Changing a minibinder against a type-4 uracil-DNA glycosylase

The target was a type-4 uracil-DNA glycosylase from the Terrabacteria group.

Target sequence: MPKPHIPLEDIRAQVEACRKCPLADGRTQTVFGVGNPSARVLIVGEAPGKNEDLQGEPFVGKAGQYLNELLAIAGLAREHVFIANVLKCRPPGNRDPRPEEIELCTPYLREQTRTIDPEFIVTLGNFSTKFILKTEIGITRLHGTLQRAGKFKVFPIFHPAAAIYDGSKREALENDFATLGELLRASDAEKAAAPAAQVDSPATPAQPAEEAPAASQPAVEQSHLL

Starting binder: GLAEAVEKLSEEEKKKFYKLFFDVMDNEDNLEEVDFSNFLVTEEGNLRPAEPGEFDSLSPEEKKEQYERMKKLIKANYWSIFLMIIDQ

Predicted structure:
Amino acid sequence: MPKPHIPLEDIRAQVEACRKCPLADGRTQTVFGVGNPSARVLIVGEAPGKNEDLQGEPFVGKAGQYLNELLAIAGLAREHVFIANVLKCRPPGNRDPRPEEIELCTPYLREQTRTIDPEFIVTLGNFSTKFILKTEIGITRLHGTLQRAGKFKVFPIFHPAAAIYDGSKREALENDFATLGELLRASDAEKAAAPAAQVDSPATPAQPAEEAPAASQPAVEQSHLL
Amino acid sequence: GLAEAVEKLSEEEKKKFYKLFFDVMDNEDNLEEVDFSNFLVTEEGNLRPAEPGEFDSLSPEEKKEQYERMKKLIKANYWSIFLMIIDQ
Repeated sequence: MPKPHIPLEDIRAQVEACRKCPLADGRTQTVFGVGNPSARVLIVGEAPGKNEDLQGEPFVGKAGQYLNELLAIAGLAREHVFIANVLKCRPPGNRDPRPEEIELCTPYLREQTRTIDPEFIVTLGNFSTKFILKTEIGITRLHGTLQRAGKFKVFPIFHPAAAIYDGSKREALENDFATLGELLRASDAEKAAAPAAQVDSPATPAQPAEEAPAASQPAVEQSHLL
Repeated sequence: GLAEAVEKLSEEEKKKFYKLFFDVMDNEDNLEEVDFSNFLVTEEGNLRPAEPGEFDSLSPEEKKEQYERMKKLIKANYWSIFLMIIDQ
């Protein structure tokens, strides 16, 4: 029996009130995420910076502005996607979050993912990619390629912040978002050509980011976190 | 720490360091094309800008040691530097 999905606004209330770990002591507010609660594309970053902490919204700085330009290349607007980070709180003094803090926080991303139920998860940068895919393969090899975590399609890309300081990353990012756009259009065309696009085939809802720690499932065990 | 050292860099040196940060973290398994020549890490683990030609004058063994020191330093300070970058 599949677990009932928690409404996104209930998850938001839990995150906004969360004091499960010491990161709550140093934050201004939590950064839950922003966008379409039924988005077909979920964007996953790492953690809130200072501007995000102060404003309560992810990706509001220069990297966020560039992300909006990249989304447009894919034929998307910011309001069409959902944007979230692995962590919901800015670490105090910009220290590394502790493994137990990450463990306590990451169930929120799993619940968001289950409730939004996106077609694609786009991971921004090496950390979020390794976290979602549980792989040792670096982002330089994976960017712009279609991967999987359980039922979800995963599309790794460089973090947009890297392109601010390295012009060679701009071309890679723009090409990758063009590829994402092609994948989305191909999916739309496939759905339009399928006259029986009914709900009569129950797909087993995968629980890819939530599954118990499996030694063979890289999304559950991130060796760098331990 | 590293964040304090980076804050003391000139704006031009900061840009070079931020690029190096992503190059190291994005290429953890293959650092062959990463340019380490603009910075040195002391035996105490402190970052400083390299003088012109200083990195190139190092022996191959000294360069290998600098690669390992830089990788270790960046990995140990990943979040503080990443957050500094996105706070710009």

None of these binders was made or tested, so every structure and binding effect is a prediction.

1. K15P changed the binder's Lys15, which lay against target Tyr165 from helix 2. The predicted verdict was a gain over the starting design, and this mutant became the reference. Proline kept the same contact, so the interface did not explain the improvement.

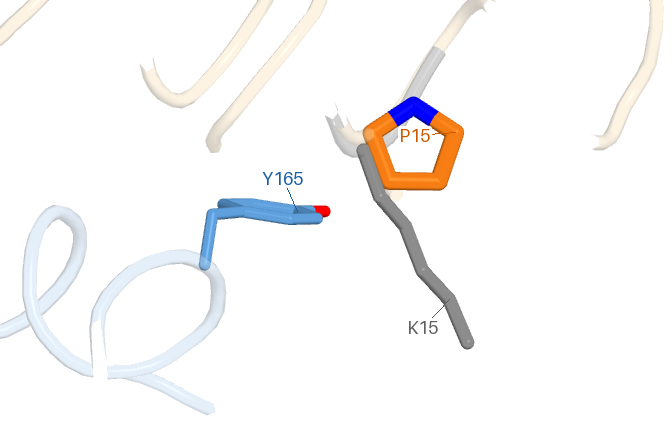
K15P beside target Tyr165, with the old side chain gray, the new one orange and target residues blue. Each close-up shows one of several predicted models, with close polar atoms joined by dashes; only those that persist from model to model count as bonds in the text.

2. N77G removed a helix 3 side chain that only grazed target Asp96. Predicted affinity held level, and the reference stayed. Binder Asp26 and Asn27 made extra contacts with target Thr140, without evident benefit.

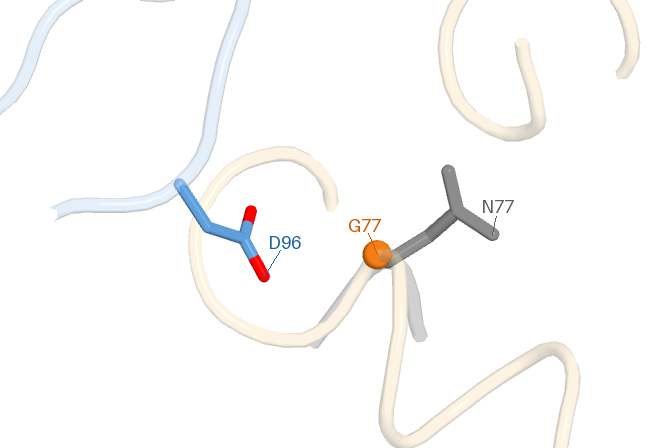
N77G beside target Asp96.

3. Y18M/N77T/W79S replaced binder Tyr18, which rested on target Tyr165, the peripheral Asn77, and Trp79, which lay among target Glu46, Ala47, Asp96, Pro97 and Phe127. The mutant was predicted to engage the target far less strongly than the reference. It could not be placed reliably. Losing the large Trp79 ring was a plausible cause, though no change was isolated.

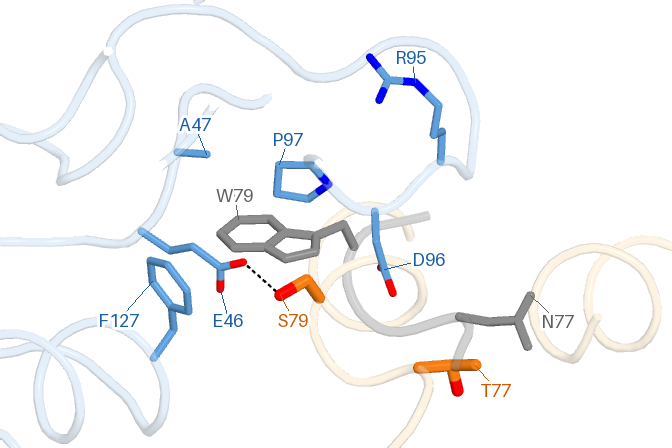
W79S and N77T near target Glu46, Ala47, Asp96, Pro97 and Phe127.

4. Y18F/S80G altered binder Tyr18, on target Tyr165, and Ser80, which brushed target Gly93 and Asp96. The computed performance matched the reference, which was retained. Phe18 still lay against Tyr165, suggesting that the hydroxyl was dispensable.

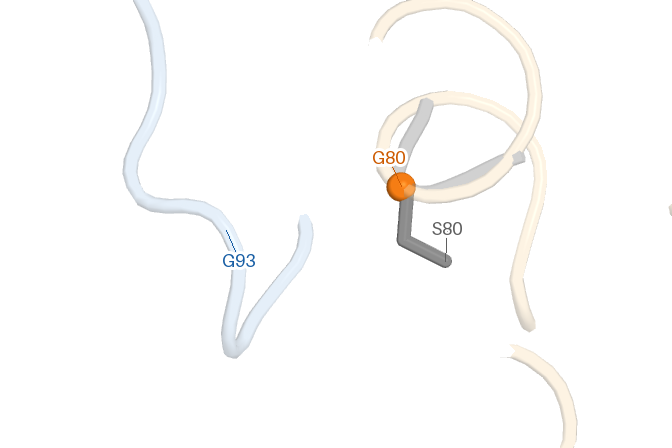
S80G beside target Gly93.

5. F82R replaced a helix 3 ring that sat against target Glu46 and His159. With it in place, predicted binding was far worse than the reference's. Arginine formed a salt bridge with Glu46 and a hydrogen bond to His159, but these probably could not repay losing the ring and stripping water from a charge.

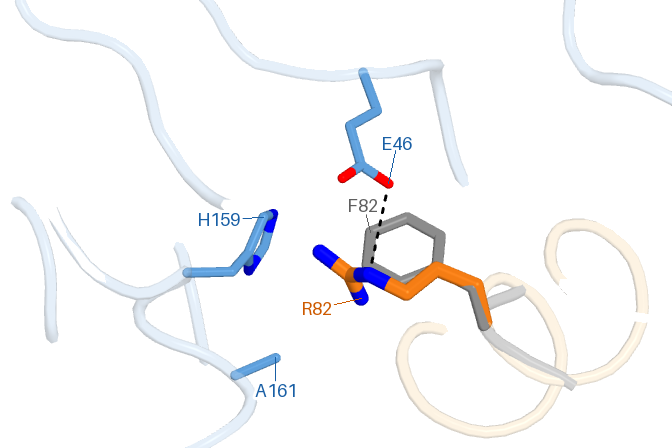
F82R near target Glu46, His159 and Ala161.

6. E28P changed a binder loop glutamate that hydrogen-bonded to target Asn126 and paired with target Lys130. Introducing it lowered predicted affinity. Proline made no lasting contact, and binder Asn27 lost its hydrogen bond to target Thr140. The missing salt bridge and a stiffer loop may both have contributed.

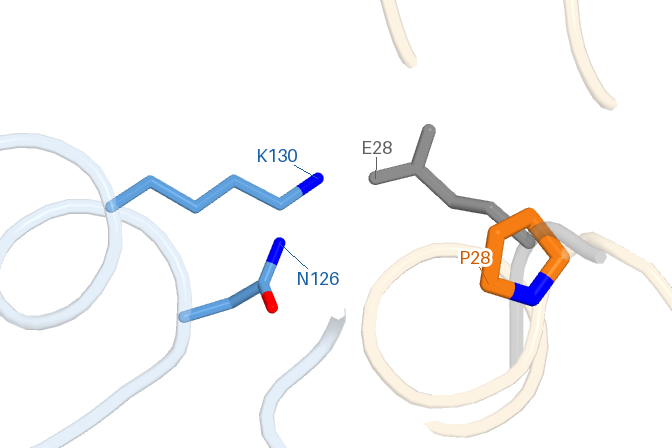
E28P near target Asn126 and Lys130.

7. P15K/F82R restored the binder's lysine beside target Tyr165 and again replaced the ring on target Glu46 and His159. The modelled result was a large loss. Arg82 made the same polar contacts as before, while binder Glu28 lost its bond to target Asn126. F82R alone had sufficed for a large drop, making it the likely main cause.

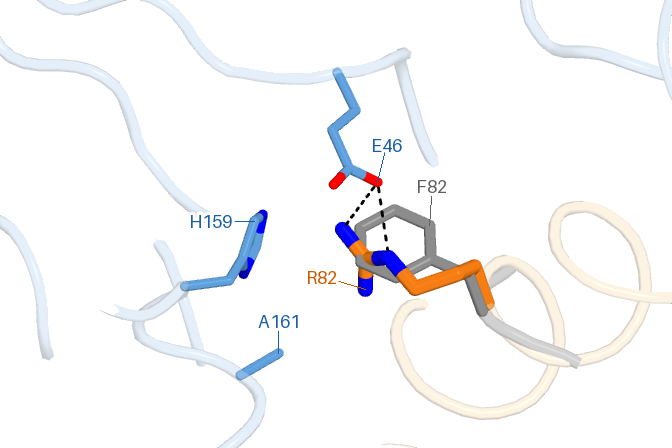
F82R with target Glu46, His159 and Ala161.

8. P15R/E28N/D87G changed binder Pro15, on target Tyr165, Glu28, bound to target Asn126 and Lys130, and Asp87, which bonded to the target's Lys50 backbone and paired with its Arg90. Predicted affinity fell far below the reference's. Arg15 still met Tyr165, but Asn28 and Gly87 made almost no contact. Losing two salt bridges together probably hurt.

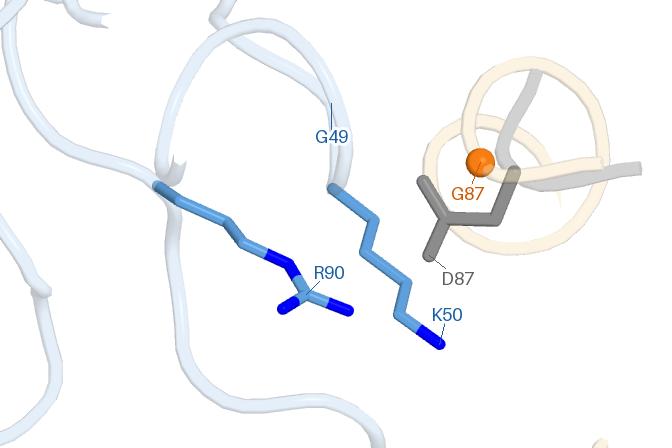
D87G near target Gly49, Lys50 and Arg90.

9. Y78E replaced a helix 3 tyrosine that hydrogen-bonded to target Glu46 and lay against it and Phe127. This mutant was expected to bind less strongly than the reference. Glu78 merely skimmed target Asp96, and new binder contacts with target Asn94 and Arg95 did not compensate. An acid probably suited this acidic, partly aromatic patch poorly.

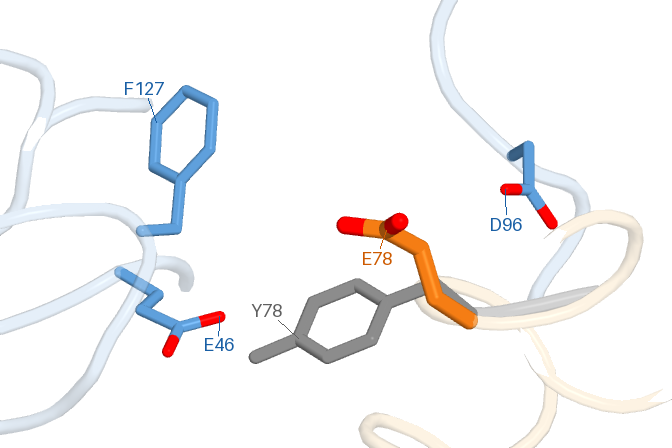
Y78E near target Glu46, Asp96 and Phe127.

10. K19R exchanged the helix 2 lysine that formed a salt bridge with target Asp166. In the model it performed like the reference, which stood. Arginine kept the bridge and also reached target Tyr165, so either positive side chain seemed adequate.

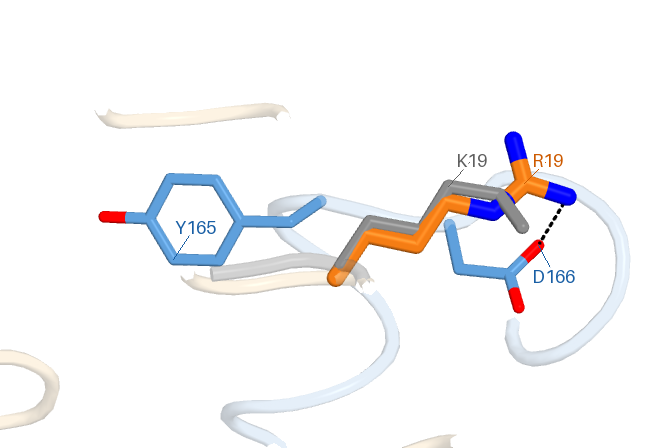
K19R beside target Tyr165 and Asp166.

11. L31P/F82Y changed binder Leu31, a loop residue with no persistent target contact, and Phe82, on target Glu46 and His159. With both in place, predicted binding improved, and this became the reference. Tyr82 kept the ring's packing and added a hydrogen bond to His159. Binder Leu83 and Asp87 gained contacts with target Asn94, while binder Glu28 lost its bond to target Asn126. The new hydroxyl offered a plausible explanation, but Pro31 might have helped by shaping the loop.

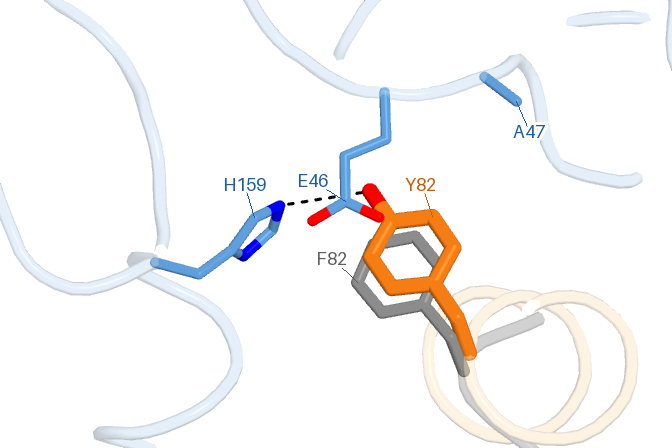
F82Y near target Glu46, Ala47 and His159.

12. M25L/Y82R/M84L changed binder Met25, which shared a backbone hydrogen bond with target Asn126, Tyr82, on target Glu46 and His159, and Met84, which grazed target Asn94. Introducing them sharply lowered predicted affinity. Leu25 lost the bond, Leu84 made no stable contact, and Arg82 again paired with Glu46. The drop fitted the earlier arginine results, although the leucines may have added to it.

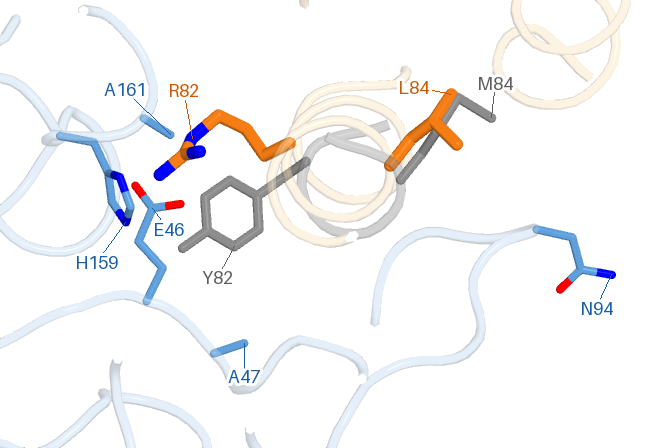
Y82R and M84L near target Glu46, Ala47, Asn94, His159 and Ala161.

13. W79Y/L83Y replaced binder Trp79, nestled between target Ala47, Pro97 and Phe127, and Leu83, on target Ala47, Pro91 and Asn94. The predicted verdict was neutral, leaving the reference unchanged. Tyr79 hydrogen-bonded to target Glu46 but lost Phe127, while Tyr83 bonded to the target's Pro48 backbone. Binder Ser80 lost its bonds to target Asp96, so gains and losses may have cancelled.

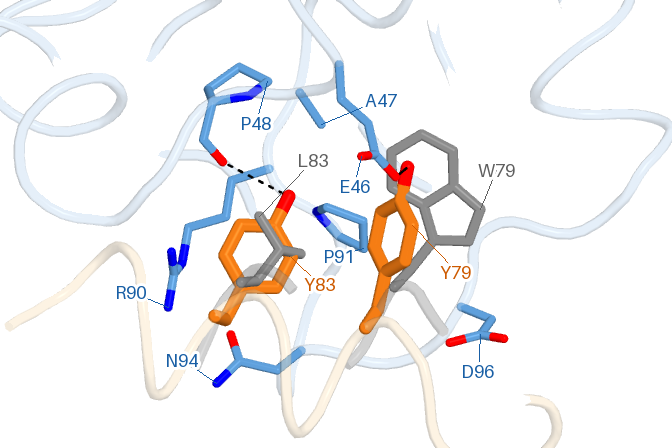
W79Y and L83Y near target Glu46, Ala47, Pro48, Arg90, Pro91, Asn94 and Asp96.

14. W79Y/S80E changed the same binder tryptophan along with Ser80, which in this reference hydrogen-bonded to target Asp96. Computed affinity decreased. Tyr79 lacked the tryptophan's contacts with target Ala47, Leu87 and Phe127, and Glu80 met target Asn94 instead of Asp96. An acid near Asp96 may have been unfavorable, but the two effects could not be separated.

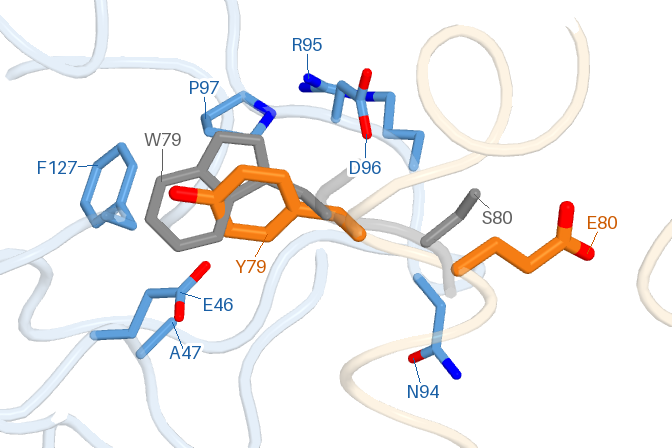
W79Y and S80E near target Ala47, Asn94, Asp96 and Phe127.

15. E28Q removed the charge from the binder glutamate paired with target Lys130. The mutant was predicted to engage the target less strongly than the reference. The similarly sized glutamine made only glancing contact with target Asn126 and Lys130, suggesting that the charge itself mattered.

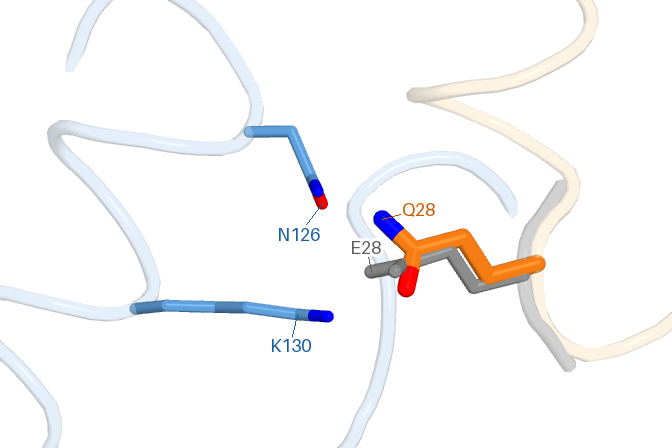
E28Q near target Asn126 and Lys130.

16. Y82Q replaced the binder tyrosine that lay on target Glu46 and His159 and bonded to the latter. It underperformed the reference in the prediction. Glutamine hydrogen-bonded to Glu46 but lost the packing. As with arginine, polar contacts seemed a poor substitute for a ring.

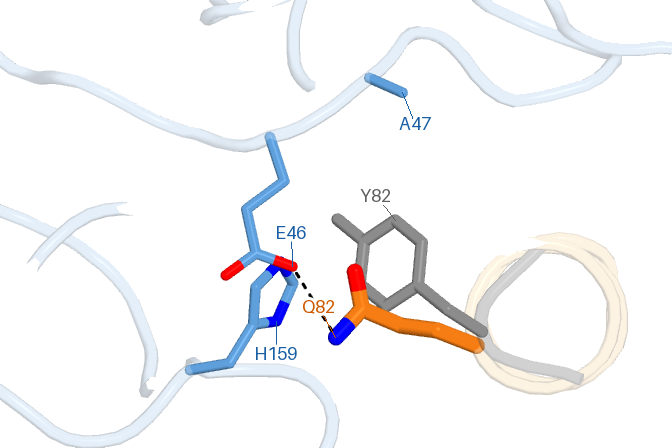
Y82Q near target Glu46, Ala47 and His159.

17. D26Y/Y82F/D87W changed binder Asp26, against target Ile139, Thr140 and Phe158, Tyr82, bonded to target His159, and Asp87, bonded to target Lys50, Arg90 and Asn94. With these in place, modelled binding was far worse. Tyr26 added contacts, including a bond to the His159 backbone, but Phe82 lost its hydrogen bond and Trp87 merely rested on Lys50. Those lost polar interactions were plausible causes, though bulk at position 26 could also have hurt.

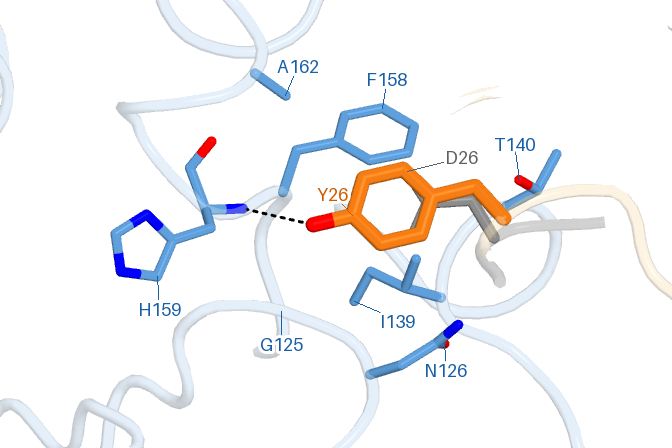
D26Y near target Asn126, Ile139, Thr140, Phe158 and His159.

18. N77G/W79F/S80Q changed three helix 3 residues around target Asp96: Asn77 grazed it, Ser80 bonded to it, and Trp79 lay between it and target Ala47, Pro97 and Phe127. Introducing them raised predicted affinity, making this the reference. Phe79 kept the tryptophan's contacts except target Glu46, and Gln80 preserved the Asp96 bonds while reaching target Asn94 and Arg95. Binder Asp26 gained backbone bonds to target Ile139 and Thr140. N77G had been neutral in an earlier reference, hinting at the other two changes or the combination.

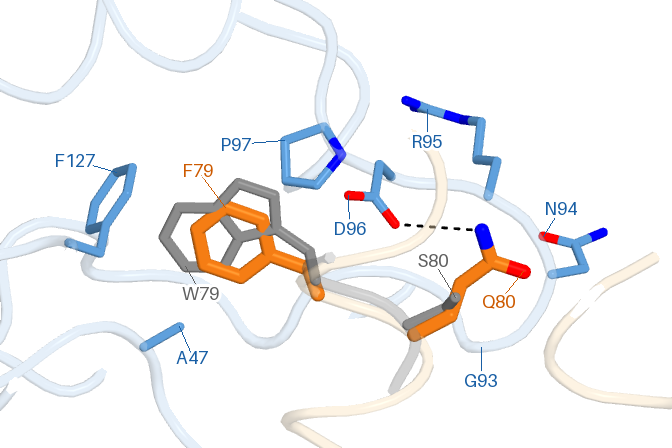
W79F and S80Q near target Ala47, Asn94, Arg95, Asp96, Pro97 and Phe127.

The best design carried K15P/L31P/N77G/W79F/S80Q/F82Y. It was predicted to bind far better than the starting binder, with a confidently modelled interface.

Final binder: GLAEAVEKLSEEEKPKFYKLFFDVMDNEDNPEEVDFSNFLVTEEGNLRPAEPGEFDSLSPEEKKEQYERMKKLIKAGYFQIYLMIIDQ

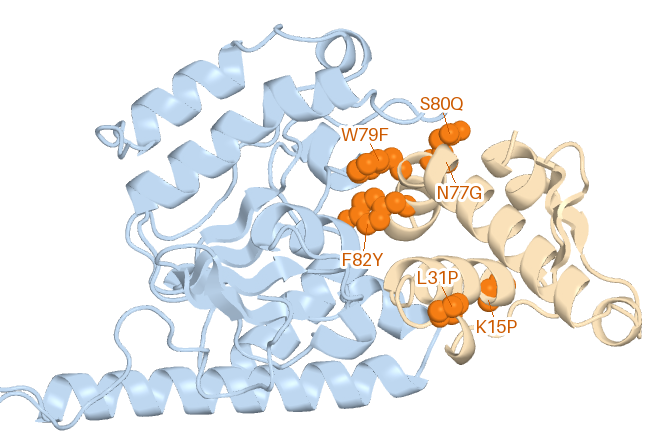
The final complex, with the target pale blue, the binder pale orange and the changed side chains as orange spheres.

The predictions favored three aromatic residues on binder helix 3: tyrosine at 78 against target Glu46 and Phe127, a ring at 79 among target Ala47, Leu87, Pro97 and Phe127, and a ring at 82, probably best as tyrosine, against target Glu46 and His159. Neutral hydrogen-bonding side chains at 80 suited target Asp96.

Around this core they favored complementary charges: binder Glu28 for target Lys130, lysine or arginine at 19 for target Asp166 and, on less direct evidence, binder Asp87 for target Arg90. On helix 2, proline at 15 and a ring at 18 suited target Tyr165, while binder Asp26 held the backbone near target Thr140.

The predictions argued against arginine or glutamine at 82, glutamate at 78 and removing the charge at 28. Serine at 79, glutamate at 80 and tyrosine at 26 were also suspect, though seen only alongside other changes. A new salt bridge or hydrogen bond did not make up for a lost ring at 82.